The starting design was a 92-residue helical minibinder against a bacterial DinB superfamily protein.

Target sequence: MASSLIGVLKILFTRDLTKLREEISRYENEENLWRVAPGTTNSGGNLCLHLIGNLNTYIAAEFGGTGYVRDRAHEFAGKDIPVAELLVMIDRTIVDVNKGLDEVAEEQLLQDYPQLVFAEKTTTEYFLVHLAGHLSYHLGQINYHRRMLEAG

Starting design: RLEELIARFVAAALRLLESGGSDEEVRAEVEHLEEAIEFEIMYYDNAEEFFARHIRSLSGESLAFVARRLEEAYGPNFARDVLRAVRELRRQ

In silico complex, binder last:
């Protein structure tokens, strides 16, 4: 039995976006979500907005045709968004990412990703795997942001 | 390499400024370079210094335009840190 990369990616994106949802909900003081920790440049809230914008742009809109229009400036300048609203955005992102991944045919994985995102073209499979790593990377940053700011 | 991407970004941003912000192909190029750079700068503690070296000679409208692009692409704290690094380089 062959497992597909798309099937694996759906599992990983759902797992890590669900963990993102949990991390956001675990901020005991919602104000900490928007604070910038020492030695860093972005709050956990802004990293969350960034992940939402990133995945809705490159997966949901590109393959699922959601019509999502990215506002990158808001991802890094937004603040004081209620946790409940962020959780709704994450839940929507899980659905729309999975729908977008369902539209990726196996043969597309070896073809160039439709947009030029890096300085050079990459295959669709390379970029999708990169996005999974990117989500995991920022999720780790958010986990430490929460733990460091809310430690005693 | 990050420095090459930054050089291309600065050149493209200045071309966009010269077009009054209306050249869709140049705007797309600037946006793609901003994305490519973002994936690189996460692994550097001193990315602000790399930017500062490439924009240290800009002034007036050009510097303000590039700084606004940095703010929109990487956040206000990053843009502030880059501008601080430019000022420090100019004192040397």
């Amino acid at each position: 039995m062959a497992s597909s990369l798309i099937g694996v990616l759906k599992i990983l994106f759902t797992r890590d976006l669900t963990k993102l949802r949990e991390e956001i909900s675990r901020y005991e003081n919602e104000e900490n979500l928007w604070r910038v920790a020492p030695g860093t440049t972005n709050s956990g809230g802004n990293l969350c907005l960034h992940l939402i914008g990133n995945l809705n742009t490159y997966i949901a809109a590109e393959f699922g045709g959601t019509g999502y229009v990215r506002d990158r400036a808001h991802e890094f300048a937004g603040k004081d968004i209620p946790v409940a609203e962020l959780l709704v955005m994450i839940d929507r992102t899980i659905v729309d990412v999975n729908k977008g991944l369902d539209e990726v045919a196996e043969e597309q994985l070896l073809q160039d990703y439709p947009q030029l995102v890096f300085a050079e073209k990459t295959t669709t499979e390379y970029f999708l795997v990169h996005l999974a790593g990117h989500l995991s990377y920022h999720l780790g940053q958010i986990n430490y942001h929460r733990r460091m700011l809310e430690a005693g | 390499r990050l420095e090459e991407l930054i050089a291309r970004f600065v050149a493209a941003a200045l071309r966009l400024l010269e077009s009054g912000g209306s050249d869709e192909e140049v705007r797309a190029e600037v946006e793609h370079l901003e994305e490519a750079i973002e994936f690189e700068i996460m692994y550097y503690d001193n990315a602000e210094e790399f930017f500062a070296r490439h924009i240290r000679s800009l002034s007036g409208e050009s510097l303000a335009f590039v700084a606004r692009r940095l703010e929109e692409a990487y956040g206000p704290n990053f843009a502030r840190d880059v501008l601080r690094a430019v000022r420090e380089l100019r004192r040397q």

Binder helix 2 formed most of the interface. Its H32, A36 and F39 lay along the target's L116–F118 loop, with F39 also reaching target H130 and H134. Binder E35 hydrogen-bonded to target Y58 and E38 to H50, and both formed salt bridges with target R72. Binder M42 rested against target H134 and Y137, while helices 1, 4 and 5 added peripheral contacts.

All structures and binding effects described here were predicted by a model, not measured in a laboratory. Each candidate was made from, and compared with, the best design so far, called the incumbent.

## Candidate 1

H32Y/F39N gave a better predicted binder and became the incumbent. Binder Y32 stayed against target L116, but its hydrogen bond went to the backbone of F118 instead of L116. N39 gave up phenylalanine's contacts with the target histidines, hydrogen-bonded to the V117 backbone and lay against F118 and F127. Binder E40 now met target F118, and Y43 hydrogen-bonded to H130. A small amide may suit the loop's exposed backbone, though neither replacement was tested alone.

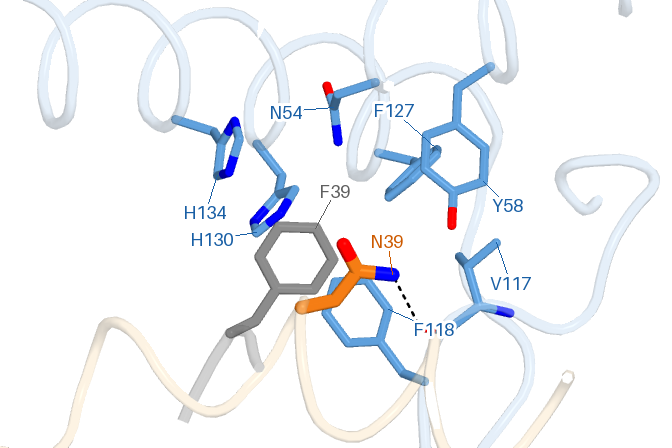
F39N near target V117, F118 and F127, with the old side chain gray, the new one orange and target residues blue. Here and below, any dashes link polar atoms that lie close in one sampled model; only those that persist from model to model count as bonds in the text.

## Candidate 2

With E35P/N39S/E48L/N77T, the design was a far poorer predicted binder. It could not be placed reliably on the target. Proline removed the carboxylate that had engaged target Y58, R70 and R72, and may have distorted helix 2. Serine may have been too short for the bond to target V117.

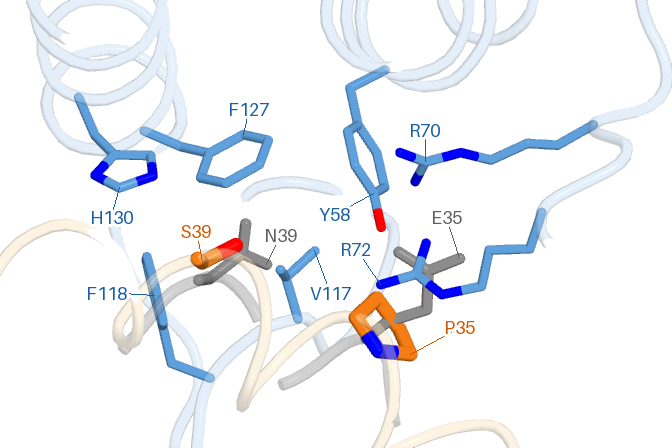
N39S and E35P with target Y58, R70, R72 and V117.

## Candidate 3

E38K/Y74R also produced a much poorer predicted binder. No dependable pose emerged. Binder E38 had hydrogen-bonded to target H50 and H134 beside R72, so lysine plausibly brought charge repulsion. Binder Y74 had only grazed target N42 and F76, although its replacement added further positive charge.

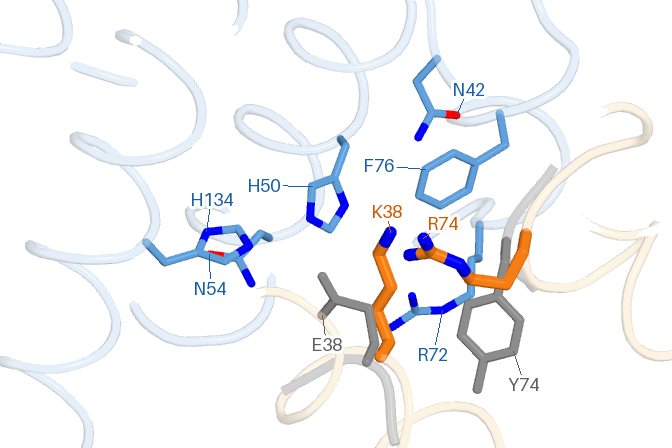
E38K and Y74R with target N42, H50, R72 and F76.

## Candidate 4

The L5F/N39R/Y43F/A73G candidate was a far poorer predicted binder. Binder R39 lay against target H130 and lost asparagine's contacts with V117, F118 and F127. F43, lacking a hydroxyl, lost the hydrogen bond to target H130. Binder F5 left target A119, and E40 left F118. A new backbone bond from binder G73 to target R72 apparently could not offset this retreat from the loop.

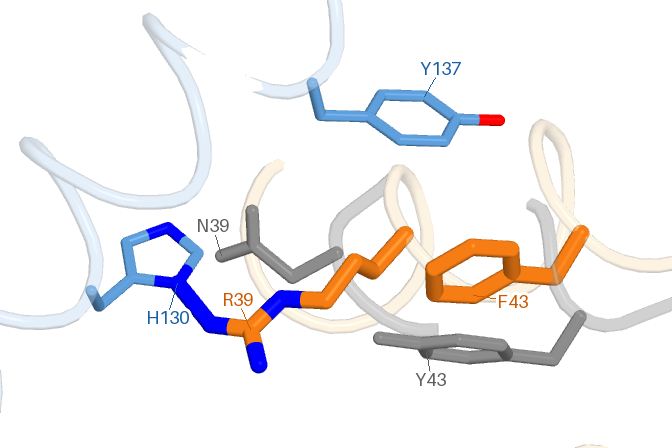
N39R and Y43F with target H130 and Y137, the old binder laid onto the new pose.

## Candidate 5

N39R/G75V made a much poorer predicted binder. Its position on the target was uncertain. Arginine's second appearance suggested that a long, charged side chain fits badly beside target V117 and F118. However, valine may also have strained the binder loop where G75 had brushed target F76.

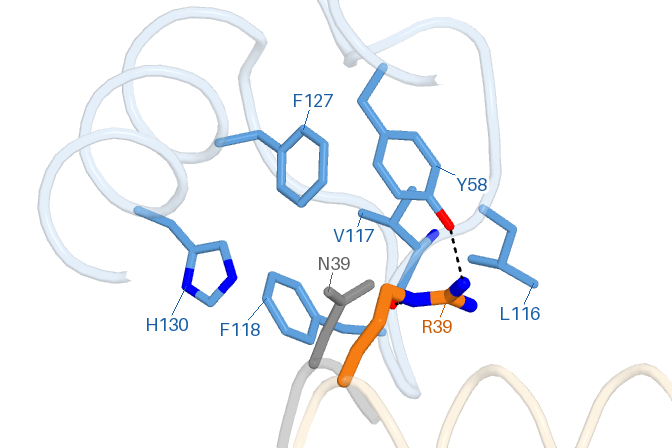
N39R with target V117, F118, F127 and H130.

## Candidate 6

A better predicted binder came from V26A/E38D/F78Y/D81L, which became the incumbent. The shorter binder D38 kept the hydrogen bond to target H50, lost the one to H134 and formed a salt bridge with R72. Binder Y78 stayed against target T41, and L81 settled there too, where aspartate had made only glancing contact. A26 lay outside the interface. Either the charge pairing or the nonpolar cover on T41 could have helped.

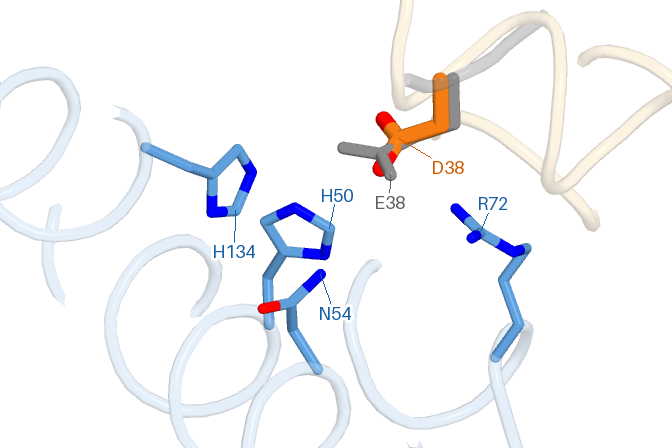
E38D with target H50, N54, R72 and H134.

## Candidate 7

D38L/N39G yielded a far poorer predicted binder. The model found no convincing placement. Leucine could not reproduce the polar bonds to target H50 and R72. Glycine left no side chain to meet target V117, F118 or F127, and probably weakened the helix too.

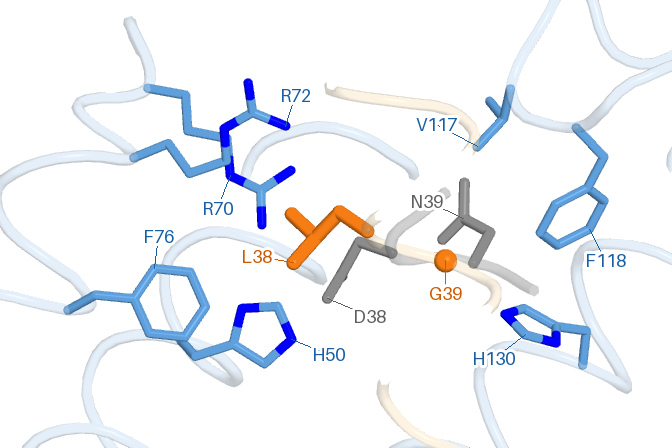
D38L and N39G with target H50, R72, V117 and F118.

## Candidate 8

E34Q/M42V/A73M/N77T was a poorer predicted binder. Binder V42 kept contact with target Y137 but no longer reached H134, suggesting that methionine's length was useful. Binder M73 lost the backbone bond to target R72. T77 still touched target T41, although L81 no longer did, and Q34 remained as marginal as the glutamate it replaced.

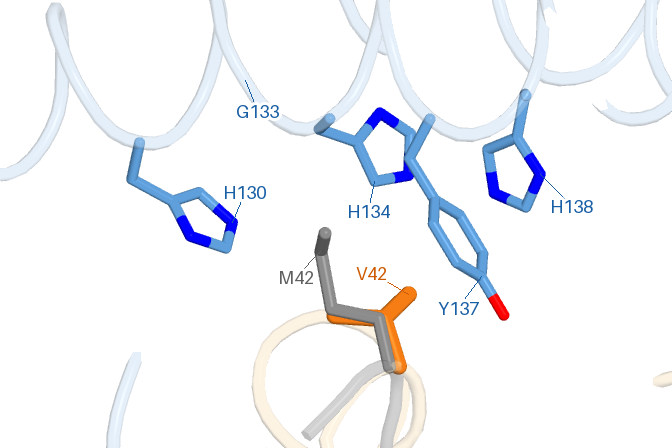
M42V with target H134 and Y137.

## Candidate 9

Y32W/E40W resulted in a poorer predicted binder. Binder W32 lay against target L116 and A119 but lost tyrosine's hydrogen bond to the F118 backbone. W40 simply retained the contact with target F118. Binder N39 left target F127 and bonded to H130, from which Y43 withdrew. The larger rings may have disturbed the fit along the loop.

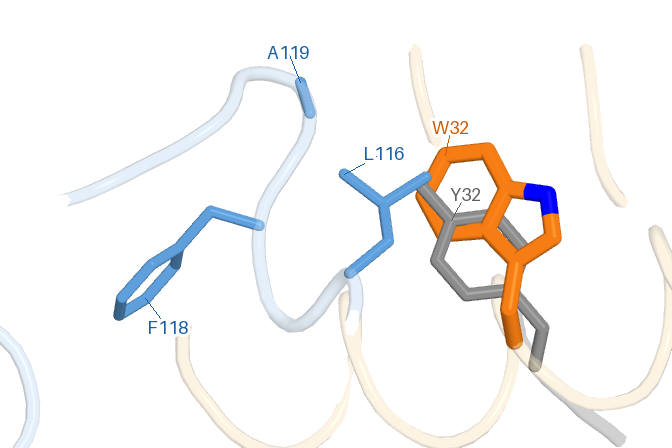
Y32W with target L116, F118 and A119.

## Candidate 10

The design carrying E35L/A36K/N39A/Y78I was a much poorer predicted binder. No pose could be trusted. Leucine and alanine removed the polar groups that had engaged target Y58, R70, R72 and V117. Lysine put a long, charged side chain against target F118, and isoleucine replaced the ring on T41. Any of these might have contributed.

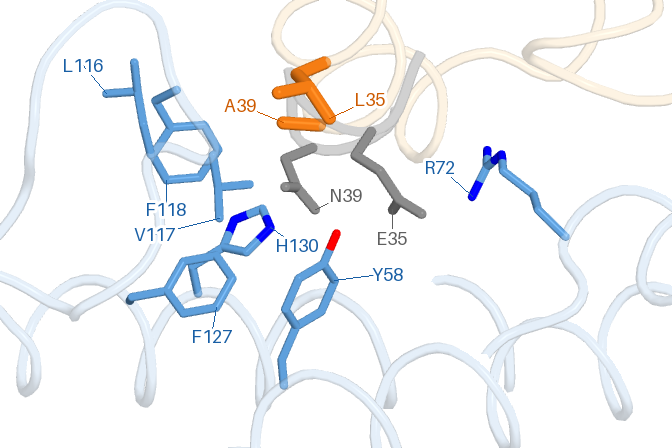
N39A and E35L with target Y58, R72, V117 and F118.

## Candidate 11

R1I/E34D/D38G/N77S was about as good a predicted binder as the incumbent, which stayed. Binder G38 lost aspartate's contacts with target H50 and R72, but D34 now lay against R72 and may have compensated. Binder S77 kept contact with target T41, and I1 grazed A119. Binder N39 shifted from target F127 to H130, Y43 lost its hydrogen bond there, and E40 left F118. Thus neither the acid at 38 nor the Y43 bond was indispensable in this setting.

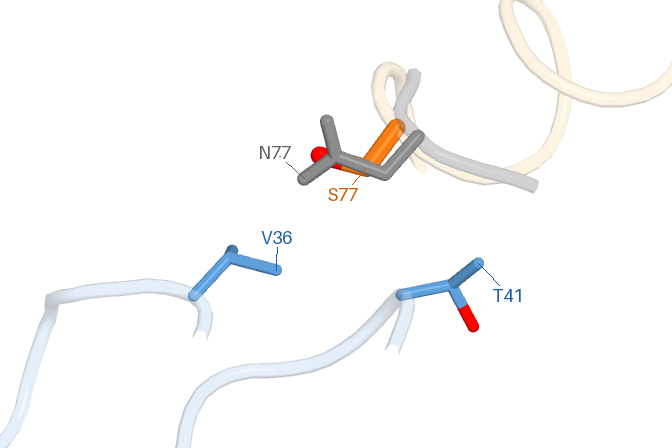
N77S with target V36 and T41.

## Candidate 12

E35Q/A36V/E72D/Y74F gave a poorer predicted binder. Binder Q35 kept the hydrogen bond to target Y58 and added one to the L116 backbone, but lost the salt bridges to R70 and R72. Binder V36 reached target V117 as well as F118, D72 made a backbone bond with target A73, and F74 remained peripheral. Binder Y43 lost its bond to target H130. The missing charge at 35 was a plausible cause, though not an isolated one.

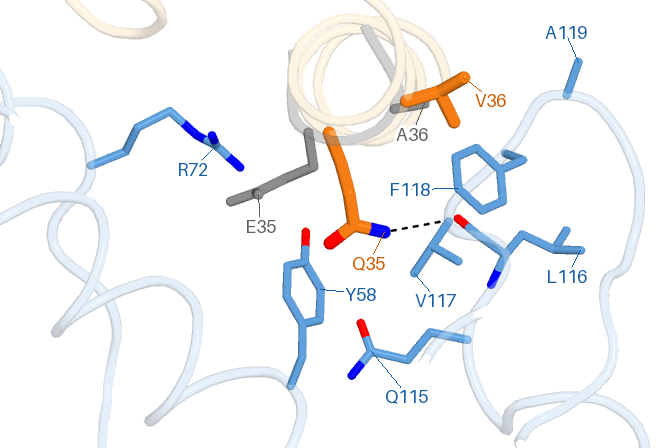
E35Q and A36V with target Y58, R72, V117 and F118.

## Candidate 13

D45P/N77G proved a better predicted binder and took over as incumbent. Binder position 45, in a loop, made no lasting target contact before or after. G77 had less contact with target T41 than asparagine had, while binder Y74 gained a backbone hydrogen bond to target N42. Glycine may have allowed a closer approach, or proline may have stiffened its loop, but the contacts did not settle the matter.

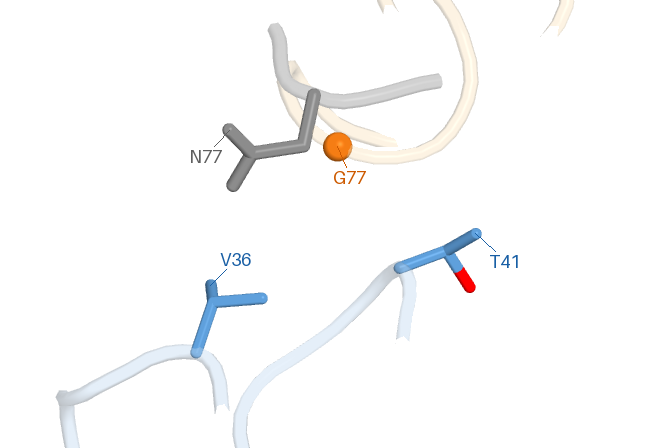
N77G with target V36 and T41.

## Candidate 14

With L17A/E24P, the design was neither a better nor a poorer predicted binder, and the incumbent remained. These positions, in binder helices 1 and 2, were away from the target before and after. Proline was perhaps tolerated because it sat near the start of its helix.

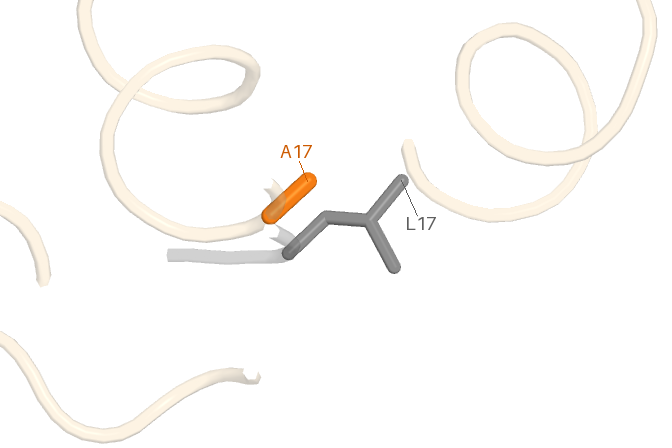
L17A, with no target residue close enough to draw.

## Candidate 15

I41A/A85L produced a comparable predicted binder and was not kept. Neither position engaged the target, even though 41 lies in the main binding helix. Binder E35 gained contact with target R72 and N39 lost contact with F127, with little net effect.

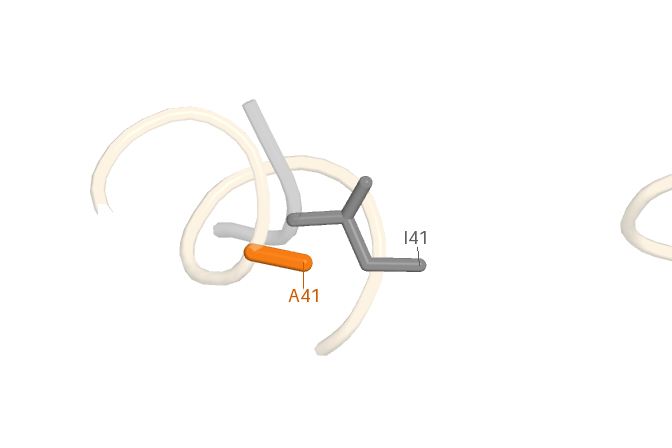
I41A, with no target residue within drawing range.

## Candidate 16

The F9W/L16W design was roughly the incumbent's equal as a predicted binder and did not displace it. Neither helix 1 tryptophan reached the target. Binder Y74 lost its backbone bond to target N42, which suggested that this bond alone counted for little.

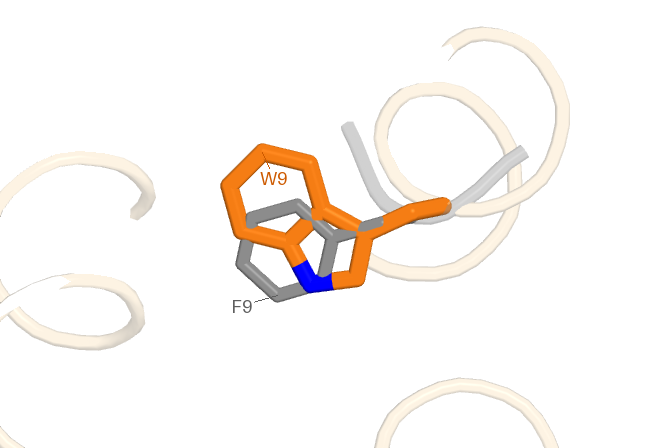
F9W, with no target residue near enough to show.

## Candidate 17

A85L/R90Q likewise gave a similar predicted binder, leaving the incumbent in place. Both positions lay in binder helix 5 beyond the part touching target T41, and neither the larger side chain nor the lost charge created a contact.

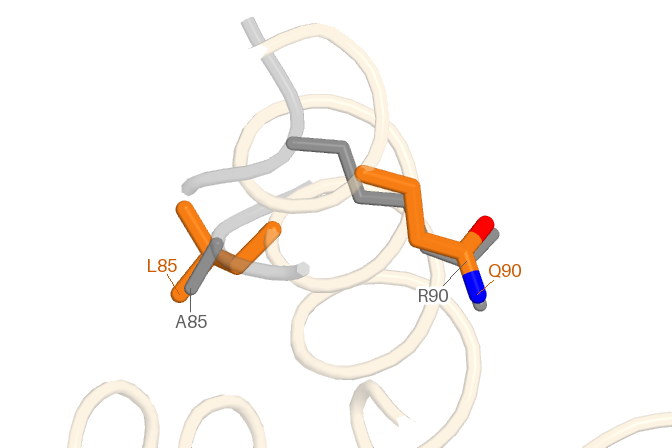
A85L and R90Q, with no target residue close enough to draw.

## The final design

Candidate 13 was the best overall, a far better predicted binder than the start, with a confidently modelled interface. It carried V26A/H32Y/E38D/F39N/D45P/N77G/F78Y/D81L.

Final sequence: RLEELIARFVAAALRLLESGGSDEEARAEVEYLEEAIDNEIMYYPNAEEFFARHIRSLSGESLAFVARRLEEAYGPGYARLVLRAVRELRRQ

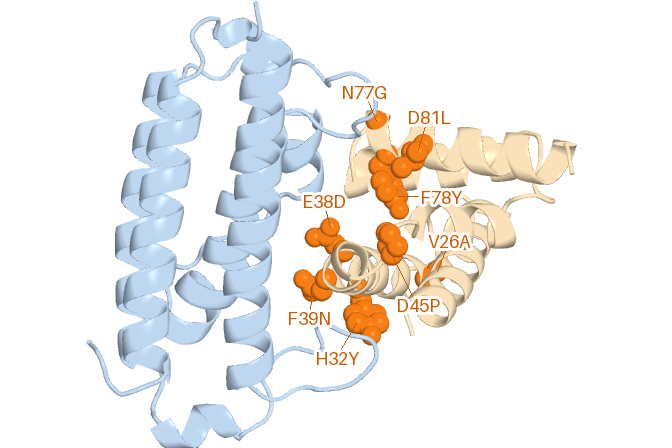
The final complex, with the target pale blue, the binder pale orange and side chains that differ from the start as orange spheres.

## What the target wants

The predictions favored a helix 2 that combined close fit with hydrogen bonds to the target's L116–F118 loop. This meant tyrosine at binder position 32, a small residue at 36 and asparagine at 39. Every candidate that replaced N39 was a far poorer predicted binder, although each carried other replacements.

Facing target Y58, H50 and R72, the predictions favored acids: glutamate at binder 35 and aspartate at 38, though glycine at 38 was tolerated in a candidate with D34. Binder M42 supplied reach to target H134 and Y137, and Y43 a hydroxyl for H130. Near target T41, the favored combination was glycine at binder 77, tyrosine at 78 and leucine at 81.

Since replacements always came in groups, the cautions are inferences. The predictions argued against removing the charge at binder 35, placing lysine or leucine at 38, shortening M42, or putting tryptophans at 32 and 40. Candidates altered only away from the interface left predicted binding about the same.